The target was a transposase family protein from Vibrio, possibly a single domain of it.

Target sequence: MPNNTFLSSFWEGFQIVKSYKTDSLISITLIPDTAAYCSCGQASDSIHDTQWRTLKDAMMLGIPVELFVQTRRIKCSNCGIKTESISWVTP

Starting minibinder sequence: MRELLRILEELERAVEEGDAAEFMERNADEVVRLFRKYMRELGYMLFDLAAAIHFMLVDPEEAGEDTSINRRRAKRALRELKRRVRRLIAQ

The predicted pose of the binder on its target:
Amino acid sequence: MPNNTFLSSFWEGFQIVKSYKTDSLISITLIPDTAAYCSCGQASDSIHDTQWRTLKDAMMLGIPVELFVQTRRIKCSNCGIKTESISWVTP
Amino acid sequence: MRELLRILEELERAVEEGDAAEFMERNADEVVRLFRKYMRELGYMLFDLAAAIHFMLVDPEEAGEDTSINRRRAKRALRELKRRVRRLIAQ
């Protein structure tokens, strides 16, 4: 239920855990809610560690959007330790 | 497109009646499906509506504005989106 929110659907594989809006900034904090995928295409549940990335997204309500995303390094059985591939993040 | 118009009308009633959170819980999968289906045609309007609904429903500290302001944003976003959808149906 909590993971079915309208807005979170724009960031596939992630859920919103914090948000706020001011006149000049919308800030969205995202953590994973699905298995991670290696760039080779294989899914992995084996997480080596996590780290935070700051990303920008399209404006909403005429206000700039900043995303704080918890990304995962995974232990891929084919590739070893790699940063997960995220479909909505450009390399 | 008529499916989208119907669900937008239902969402509008829910916003007016104070039931938007319950509406989203009940209808999240259908709303997400329809938004993904029409993202190409309506993209930024769908983003704006999703954000307006989200910030109407979170605590005022997160929303940065009084709930009444965010409710007005949601109503405006719905009105604009419904008008656009009706035009597309008429084509």

All structures and changes in binding described here were predicted by computation, and none was measured.

## Variant 1: Phe55Tyr

Phe55, in the binder's second helix, lay against Ser19, Tyr20, Lys21 and Ile26 of the target. With Phe55Tyr, the design scored about level with the starting sequence, which remained the current lead. The tyrosine formed a hydrogen bond to the target's Ser19 backbone but left Tyr20 and Ile26, so the polar gain may have been offset by lost packing.

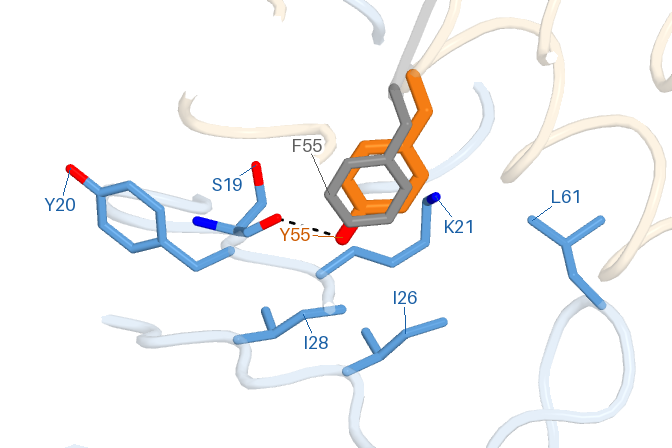
Phe55Tyr beside target Ser19, Tyr20, Lys21 and Ile26, with the old side chain in gray, the new one in orange and target residues in blue. These views use one predicted model apiece and draw its polar contacts as dashes; the text goes by what most predictions agree on, which may be fewer bonds.

## Variant 2: Phe35Val

Binder Phe35, also in helix 2, rested on Phe6 in a helix of the target. The Phe35Val variant was predicted to bind more tightly and became the current lead. Valine reached both Phe6 and Phe10, while binder Ala28 came against target Thr5. A smaller hydrophobic side chain probably let the two helices settle together more closely.

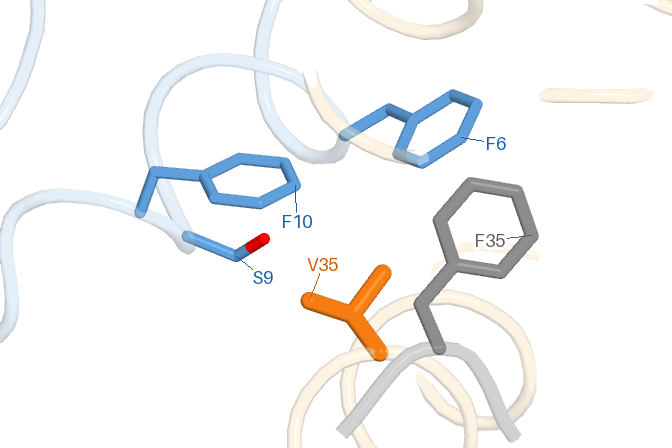
Phe35Val with target Phe6, Ser9 and Phe10.

## Variant 3: Ala51Ile

Ala51Ile enlarged a helix 2 residue that sat against the target's loop residues Met60 and Leu61. It scored below the current lead and was discarded. Isoleucine kept Leu61 and reached target Leu7 and Ile26, but lost Met60, and binder Phe47 parted from target Ala58. The branched side chain may have wedged the helix away from this loop.

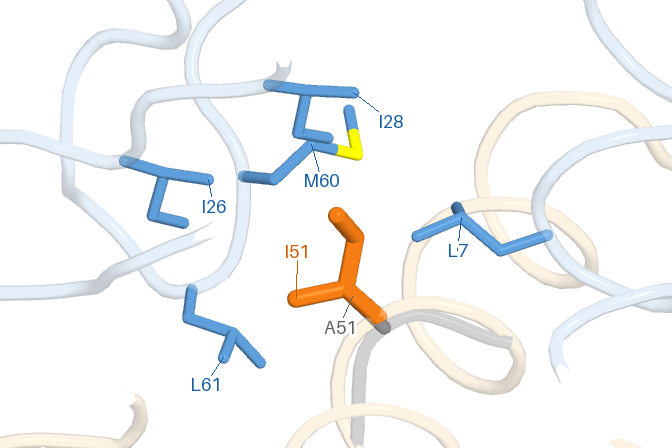
Ala51Ile among target Leu7, Ile26, Met60 and Leu61.

## Variant 4: Asp48Ser

In helix 2, Asp48 touched target Leu61 and hydrogen-bonded to its backbone. Asp48Ser left predicted binding essentially unchanged and was not adopted. Serine preserved the hydrogen bond without the packing, which suggested that a small polar group sufficed and the negative charge was dispensable.

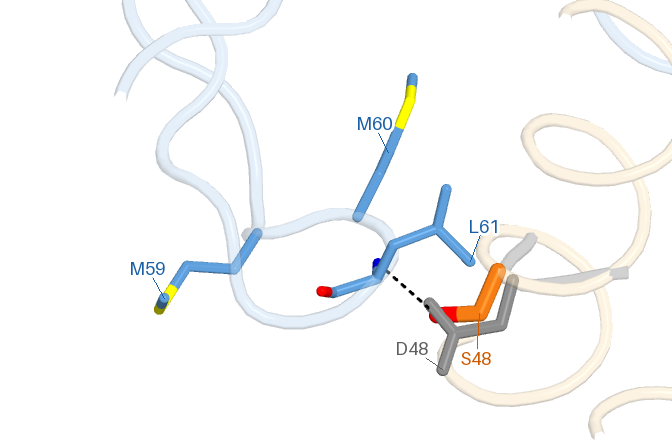
Asp48Ser next to target Met59, Met60 and Leu61.

## Variant 5: Arg36Ser + Leu49Ser + Glu65Gln

In helix 2, Arg36 grazed target Ser9 and Glu12, and Leu49 contacted target Phe6; the binder's loop residue Glu65 formed a salt bridge with target Lys21. The combined variant was predicted to bind far more weakly and was dropped. Ser36 still brushed Ser9, but neither Ser49 nor Gln65 held a stable contact. Losing a hydrophobic contact and a charge pair together could explain the decline, although their shares could not be separated.

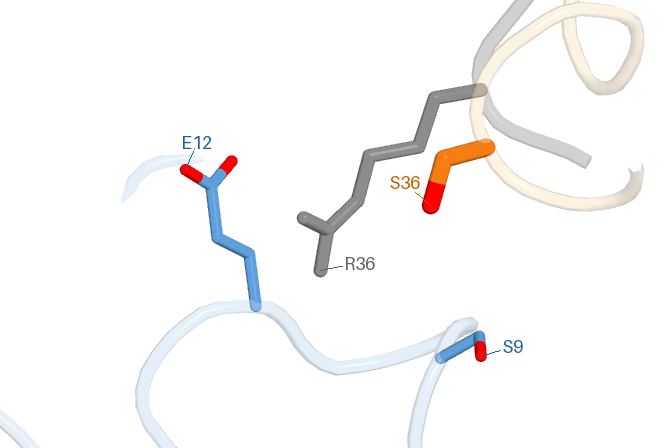
Arg36Ser near target Ser9 and Glu12.

## Variant 6: Val31Phe

Val31Phe placed an aromatic ring at a helix 2 position already touching target Phe6. This variant scored above the current lead and replaced it, carrying Val35 forward. Phe31 had the same partner, and binder Tyr44 gained a contact with target Ala58. The larger ring plausibly covered more of Phe6.

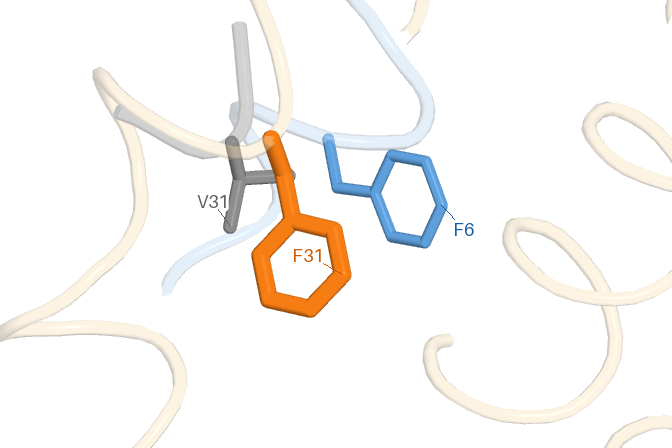
Val31Phe and target Phe6.

## Variant 7: Ala52Phe

Ala52 of helix 2 made only glancing contact with target Leu61. Ala52Phe scored far below the current lead, which was retained. The new ring did lie against Leu61, but binder Tyr44, Ala50 and Leu57 lost target Ala58, Phe10 and Pro2, respectively. Accommodating its bulk appeared to disturb packing across the interface.

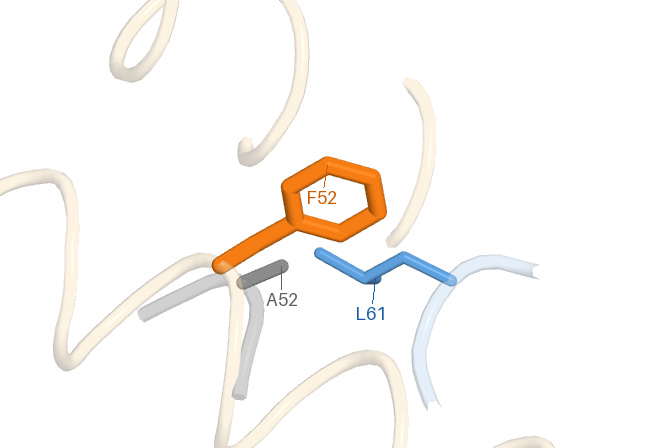
Ala52Phe beside target Leu61.

## Variant 8: Glu61Phe

The binder's Glu61, in the loop after helix 2, had no persistent partner on the target. Glu61Phe made little difference to predicted binding, and the current lead stood. Phenylalanine found no partner either. Binder Glu62 and Ala63 lost their hydrogen bonds to target Ser19 and Lys21, so those bonds did not seem indispensable.

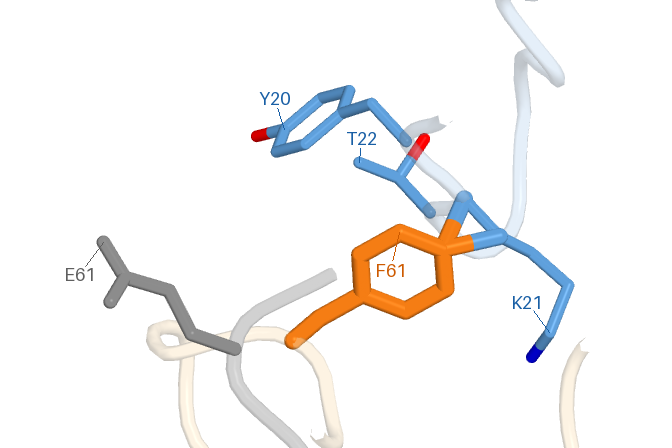
Glu61Phe with target Tyr20, Lys21 and Thr22.

## Variant 9: Leu49Glu

Leu49Glu introduced a charge where helix 2 met the ring of target Phe6. The variant was predicted to bind much more weakly and was set aside. It could not be placed reliably on the target, so its contacts were uncertain. A carboxylate is costly to bury in hydrophobic surroundings, and may have disrupted the interface or the binder's own core.

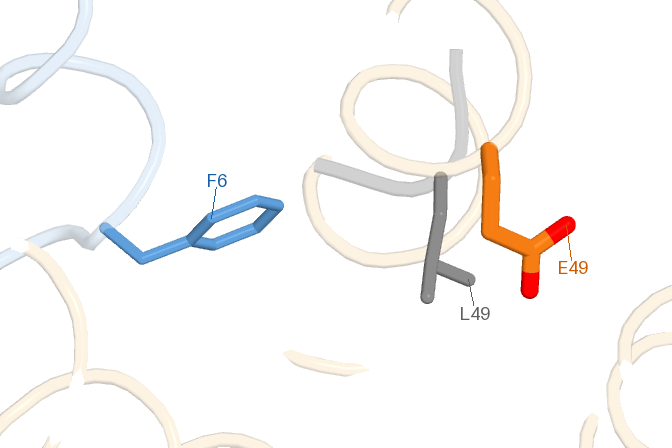
Leu49Glu and target Phe6.

## Variant 10: Leu46Val

Leu46, in helix 2, lay at the fringe of target Phe6 and Phe10. With Leu46Val, the design fell below the current lead in score and was not kept. Valine engaged both rings, yet binder Val35, Tyr44 and Phe47 lost target Phe10, Ala58 and Leu7, respectively. The shorter residue may have drawn the target closer locally at the expense of the surrounding fit.

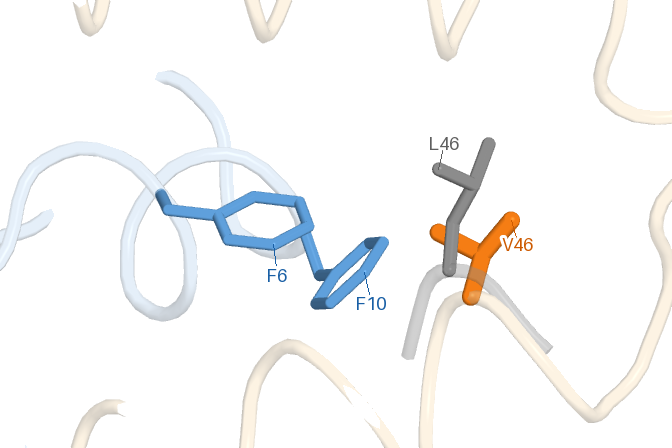
Leu46Val against target Phe6 and Phe10.

## Variant 11: Glu65Asp

Glu65Asp shortened the binder loop residue that paired with target Lys21 while lying near the like-charged Asp23. The variant scored on a par with the current lead and did not replace it. Aspartate kept both the salt bridge and the proximity to Asp23, suggesting that side-chain length mattered little here.

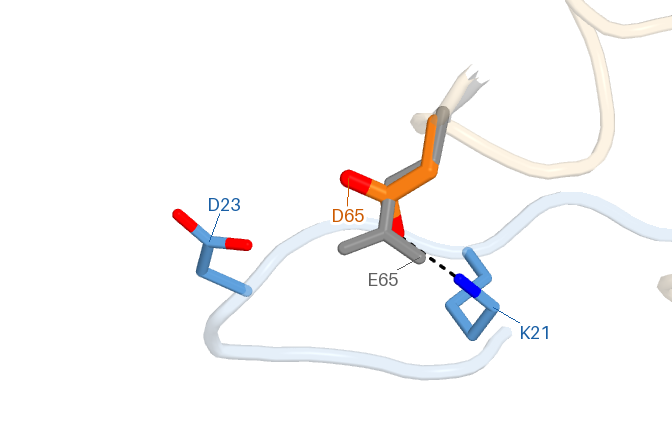
Glu65Asp with target Lys21 and Asp23.

## Variant 12: Ala63Gln

Ala63, in the same binder loop, hydrogen-bonded through its backbone to target Lys21. Weaker binding was predicted for Ala63Gln, and it was rejected. Gln63 made no lasting contact, binder Glu62 lost its bonds to target Ser19 and Lys21, and binder Leu57 left target Pro2. The longer side chain may have displaced the loop, but Glu61Phe had shed the same hydrogen bonds without penalty, so the contacts gave an incomplete explanation.

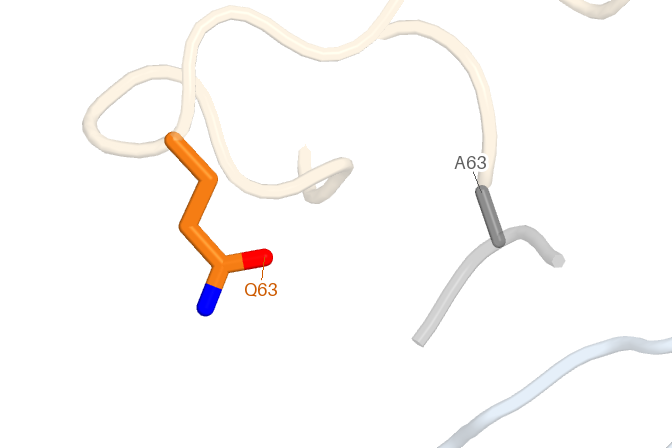
Ala63Gln, with the previous binder overlaid on the new pose and no target residue near enough to draw.

## Variant 13: Glu61Ile + Glu62Asp + Glu65Leu

Of these binder loop glutamates, Glu61 was unpartnered, Glu62 hydrogen-bonded to target Ser19 and Lys21, and Glu65 paired with the charge of Lys21. Together the substitutions scored below the current lead and were abandoned. None of the new residues held the target, and binder Ala63 also lost its bond to Lys21. The loop's disengagement, salt bridge included, was a plausible cause, but no single substitution could be blamed.

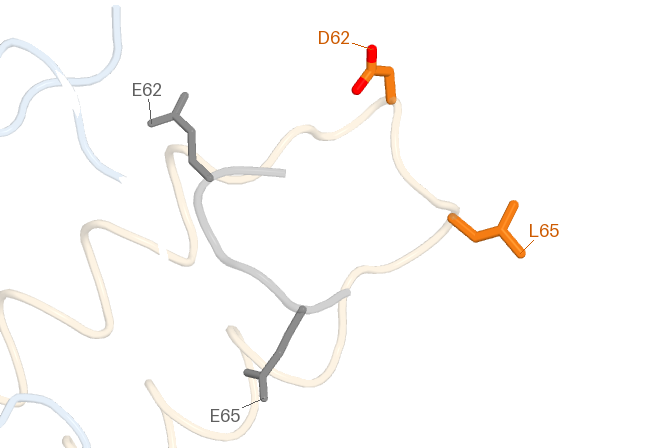
Glu62Asp and Glu65Leu, with the previous binder overlaid on the new pose and no target residue within drawing range.

## Variant 14: Glu25Asp + Ala50Met + Glu62Ser

In helix 2, Glu25 skimmed target Asn3, and Ala50 nestled among target Phe6, Leu7 and Phe10; in the loop, Glu62 bonded to target Ser19 and Lys21. Predicted binding was far weaker for this combination, which went no further. Asp25 and Ser62 had no stable partners. Met50 kept alanine's neighbours, but binder Val35, Tyr44 and Phe47 each lost packing. Crowding by methionine was a possible, though unisolated, cause.

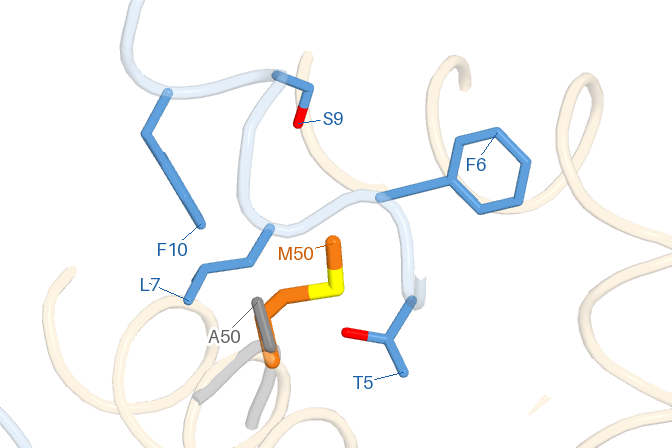
Ala50Met among target Phe6, Leu7 and Phe10.

## Variant 15: Val35Tyr + His54Tyr + Glu65Tyr

Tyrosines replaced binder Val35, which contacted target Phe6 and Phe10; His54, which touched target Leu7 and hydrogen-bonded to Ser19; and Glu65, the partner of target Lys21. The result scored well below the current lead and was not pursued. Tyr54 added target Pro2, Asn4 and Ile16 to its contacts, but Tyr35 lost Phe6, and Tyr65 met Lys21 without a salt bridge. Binder Met39 and Phe47 also lost packing, suggesting that the rings were collectively too bulky.

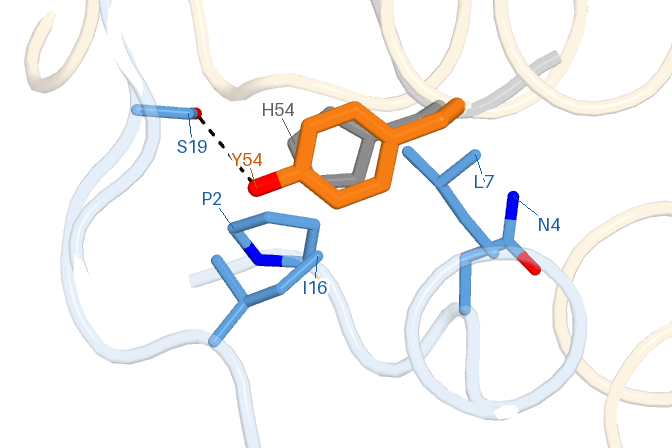
His54Tyr with target Pro2, Asn4, Leu7, Ile16 and Ser19.

## Variant 16: Glu25Arg

Glu25Arg reversed the charge of a helix 2 residue in marginal contact with target Asn3. It was predicted to bind more weakly, leaving the current lead in place. Arginine had no consistent partner, while binder His54 gained a hydrogen bond to target Asn4. These small changes did not clearly account for the decline.

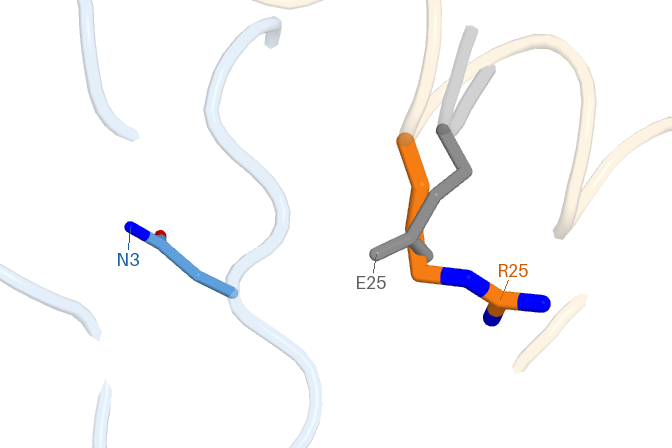
Glu25Arg near target Asn3.

## Variant 17: Leu49Ile + Phe55Glu + Asn70Trp

Binder Leu49 touched target Phe6, Phe55 covered target Ser19 to Lys21 and Ile26, and Asn70, in helix 3, hydrogen-bonded to Lys21. This variant scored far below the current lead and was discarded. Its position on the target was too uncertain for contacts to be assigned. Exchanging a packed ring for a charge was a plausible cause, but either of the other substitutions could have contributed.

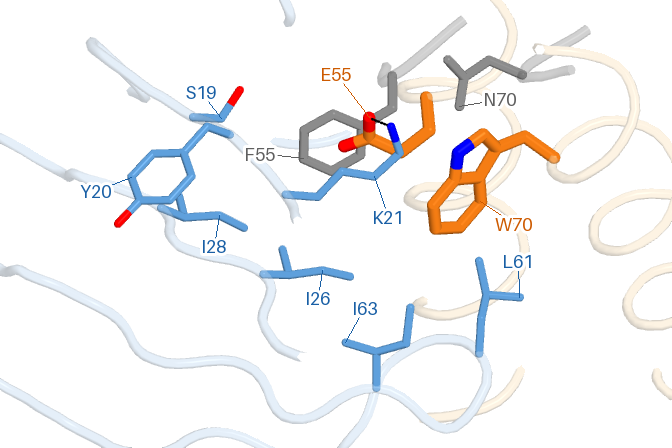
Phe55Glu and Asn70Trp with target Ser19, Tyr20, Lys21, Ile26 and Leu61.

## Variant 18: Phe47Lys + Ala63Ser + Ala77His

Phe47 of helix 2 lay against target Leu7, Phe10, Trp11, Asp57, Ala58 and Met60. The binder's Ala63 bonded through its backbone to target Lys21, and Ala77, in helix 3, had no regular contact. Tighter binding was predicted for the combination, and it became the current lead.

Lys47 retained Phe10, Trp11 and Met60 and formed a salt bridge with Asp57, as suits a side chain with a hydrocarbon stem and a charged tip. Ser63 kept the backbone bond, and both His77 and binder Arg73 met target Leu61, although binder Asn70 lost its bond to Lys21. The new charge pair and the added cover for Leu61 may both have helped, but neither was tested alone.

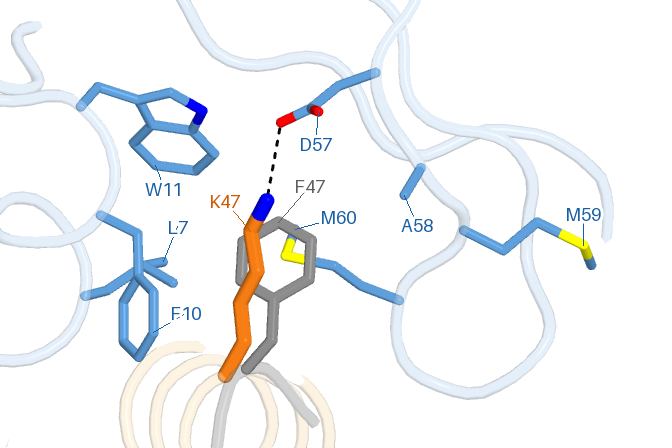
Phe47Lys with target Phe10, Trp11, Asp57 and Met60.

## The final design and the target's preferences

The best design overall was variant 18, which carried Val31Phe + Phe35Val + Phe47Lys + Ala63Ser + Ala77His. It scored far above the starting sequence, and its interface was modelled with confidence.

Final sequence: MRELLRILEELERAVEEGDAAEFMERNADEFVRLVRKYMRELGYMLKDLAAAIHFMLVDPEESGEDTSINRRRAKRHLRELKRRVRRLIAQ

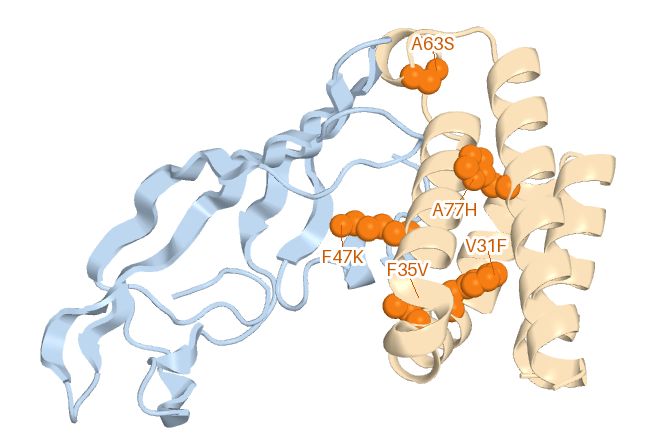
The final complex, with the target in pale blue, the binder in pale orange and side chains differing from the start as orange spheres.

The predictions favored a closely fitted hydrophobic surface on helix 2 over the target's Phe6, Leu7 and Phe10. Size preferences were specific to each binder position: phenylalanine at 31, the smaller valine at 35, and leucine at 46 and 49. Every variant that changed Leu49 scored far lower, though only glutamate was tested alone. Alanine was favored at binder positions 51 and 52, facing the target's Met60 and Leu61 loop, and probably at 50.

Around this core, the predictions favored mixed chemistry. The best design used binder Lys47 to span hydrophobic residues and reach target Asp57, with His77 against target Leu61. Aspartate or serine at binder position 48 could bond to the Leu61 backbone. Along the target's Ser19 to Lys21 strand, the higher-scoring designs retained His54, an aromatic residue at 55, a small residue at 63 and an acidic residue at 65.

The changes disfavored by the predictions were a negative charge beside target Phe6, arginine at binder position 25, and extra bulk at the small helix 2 positions. Several substitutions gained contacts of their own while their neighbours lost theirs, and those variants often scored lower: the predictions favored the fit of the whole helix over the reach of any one side chain.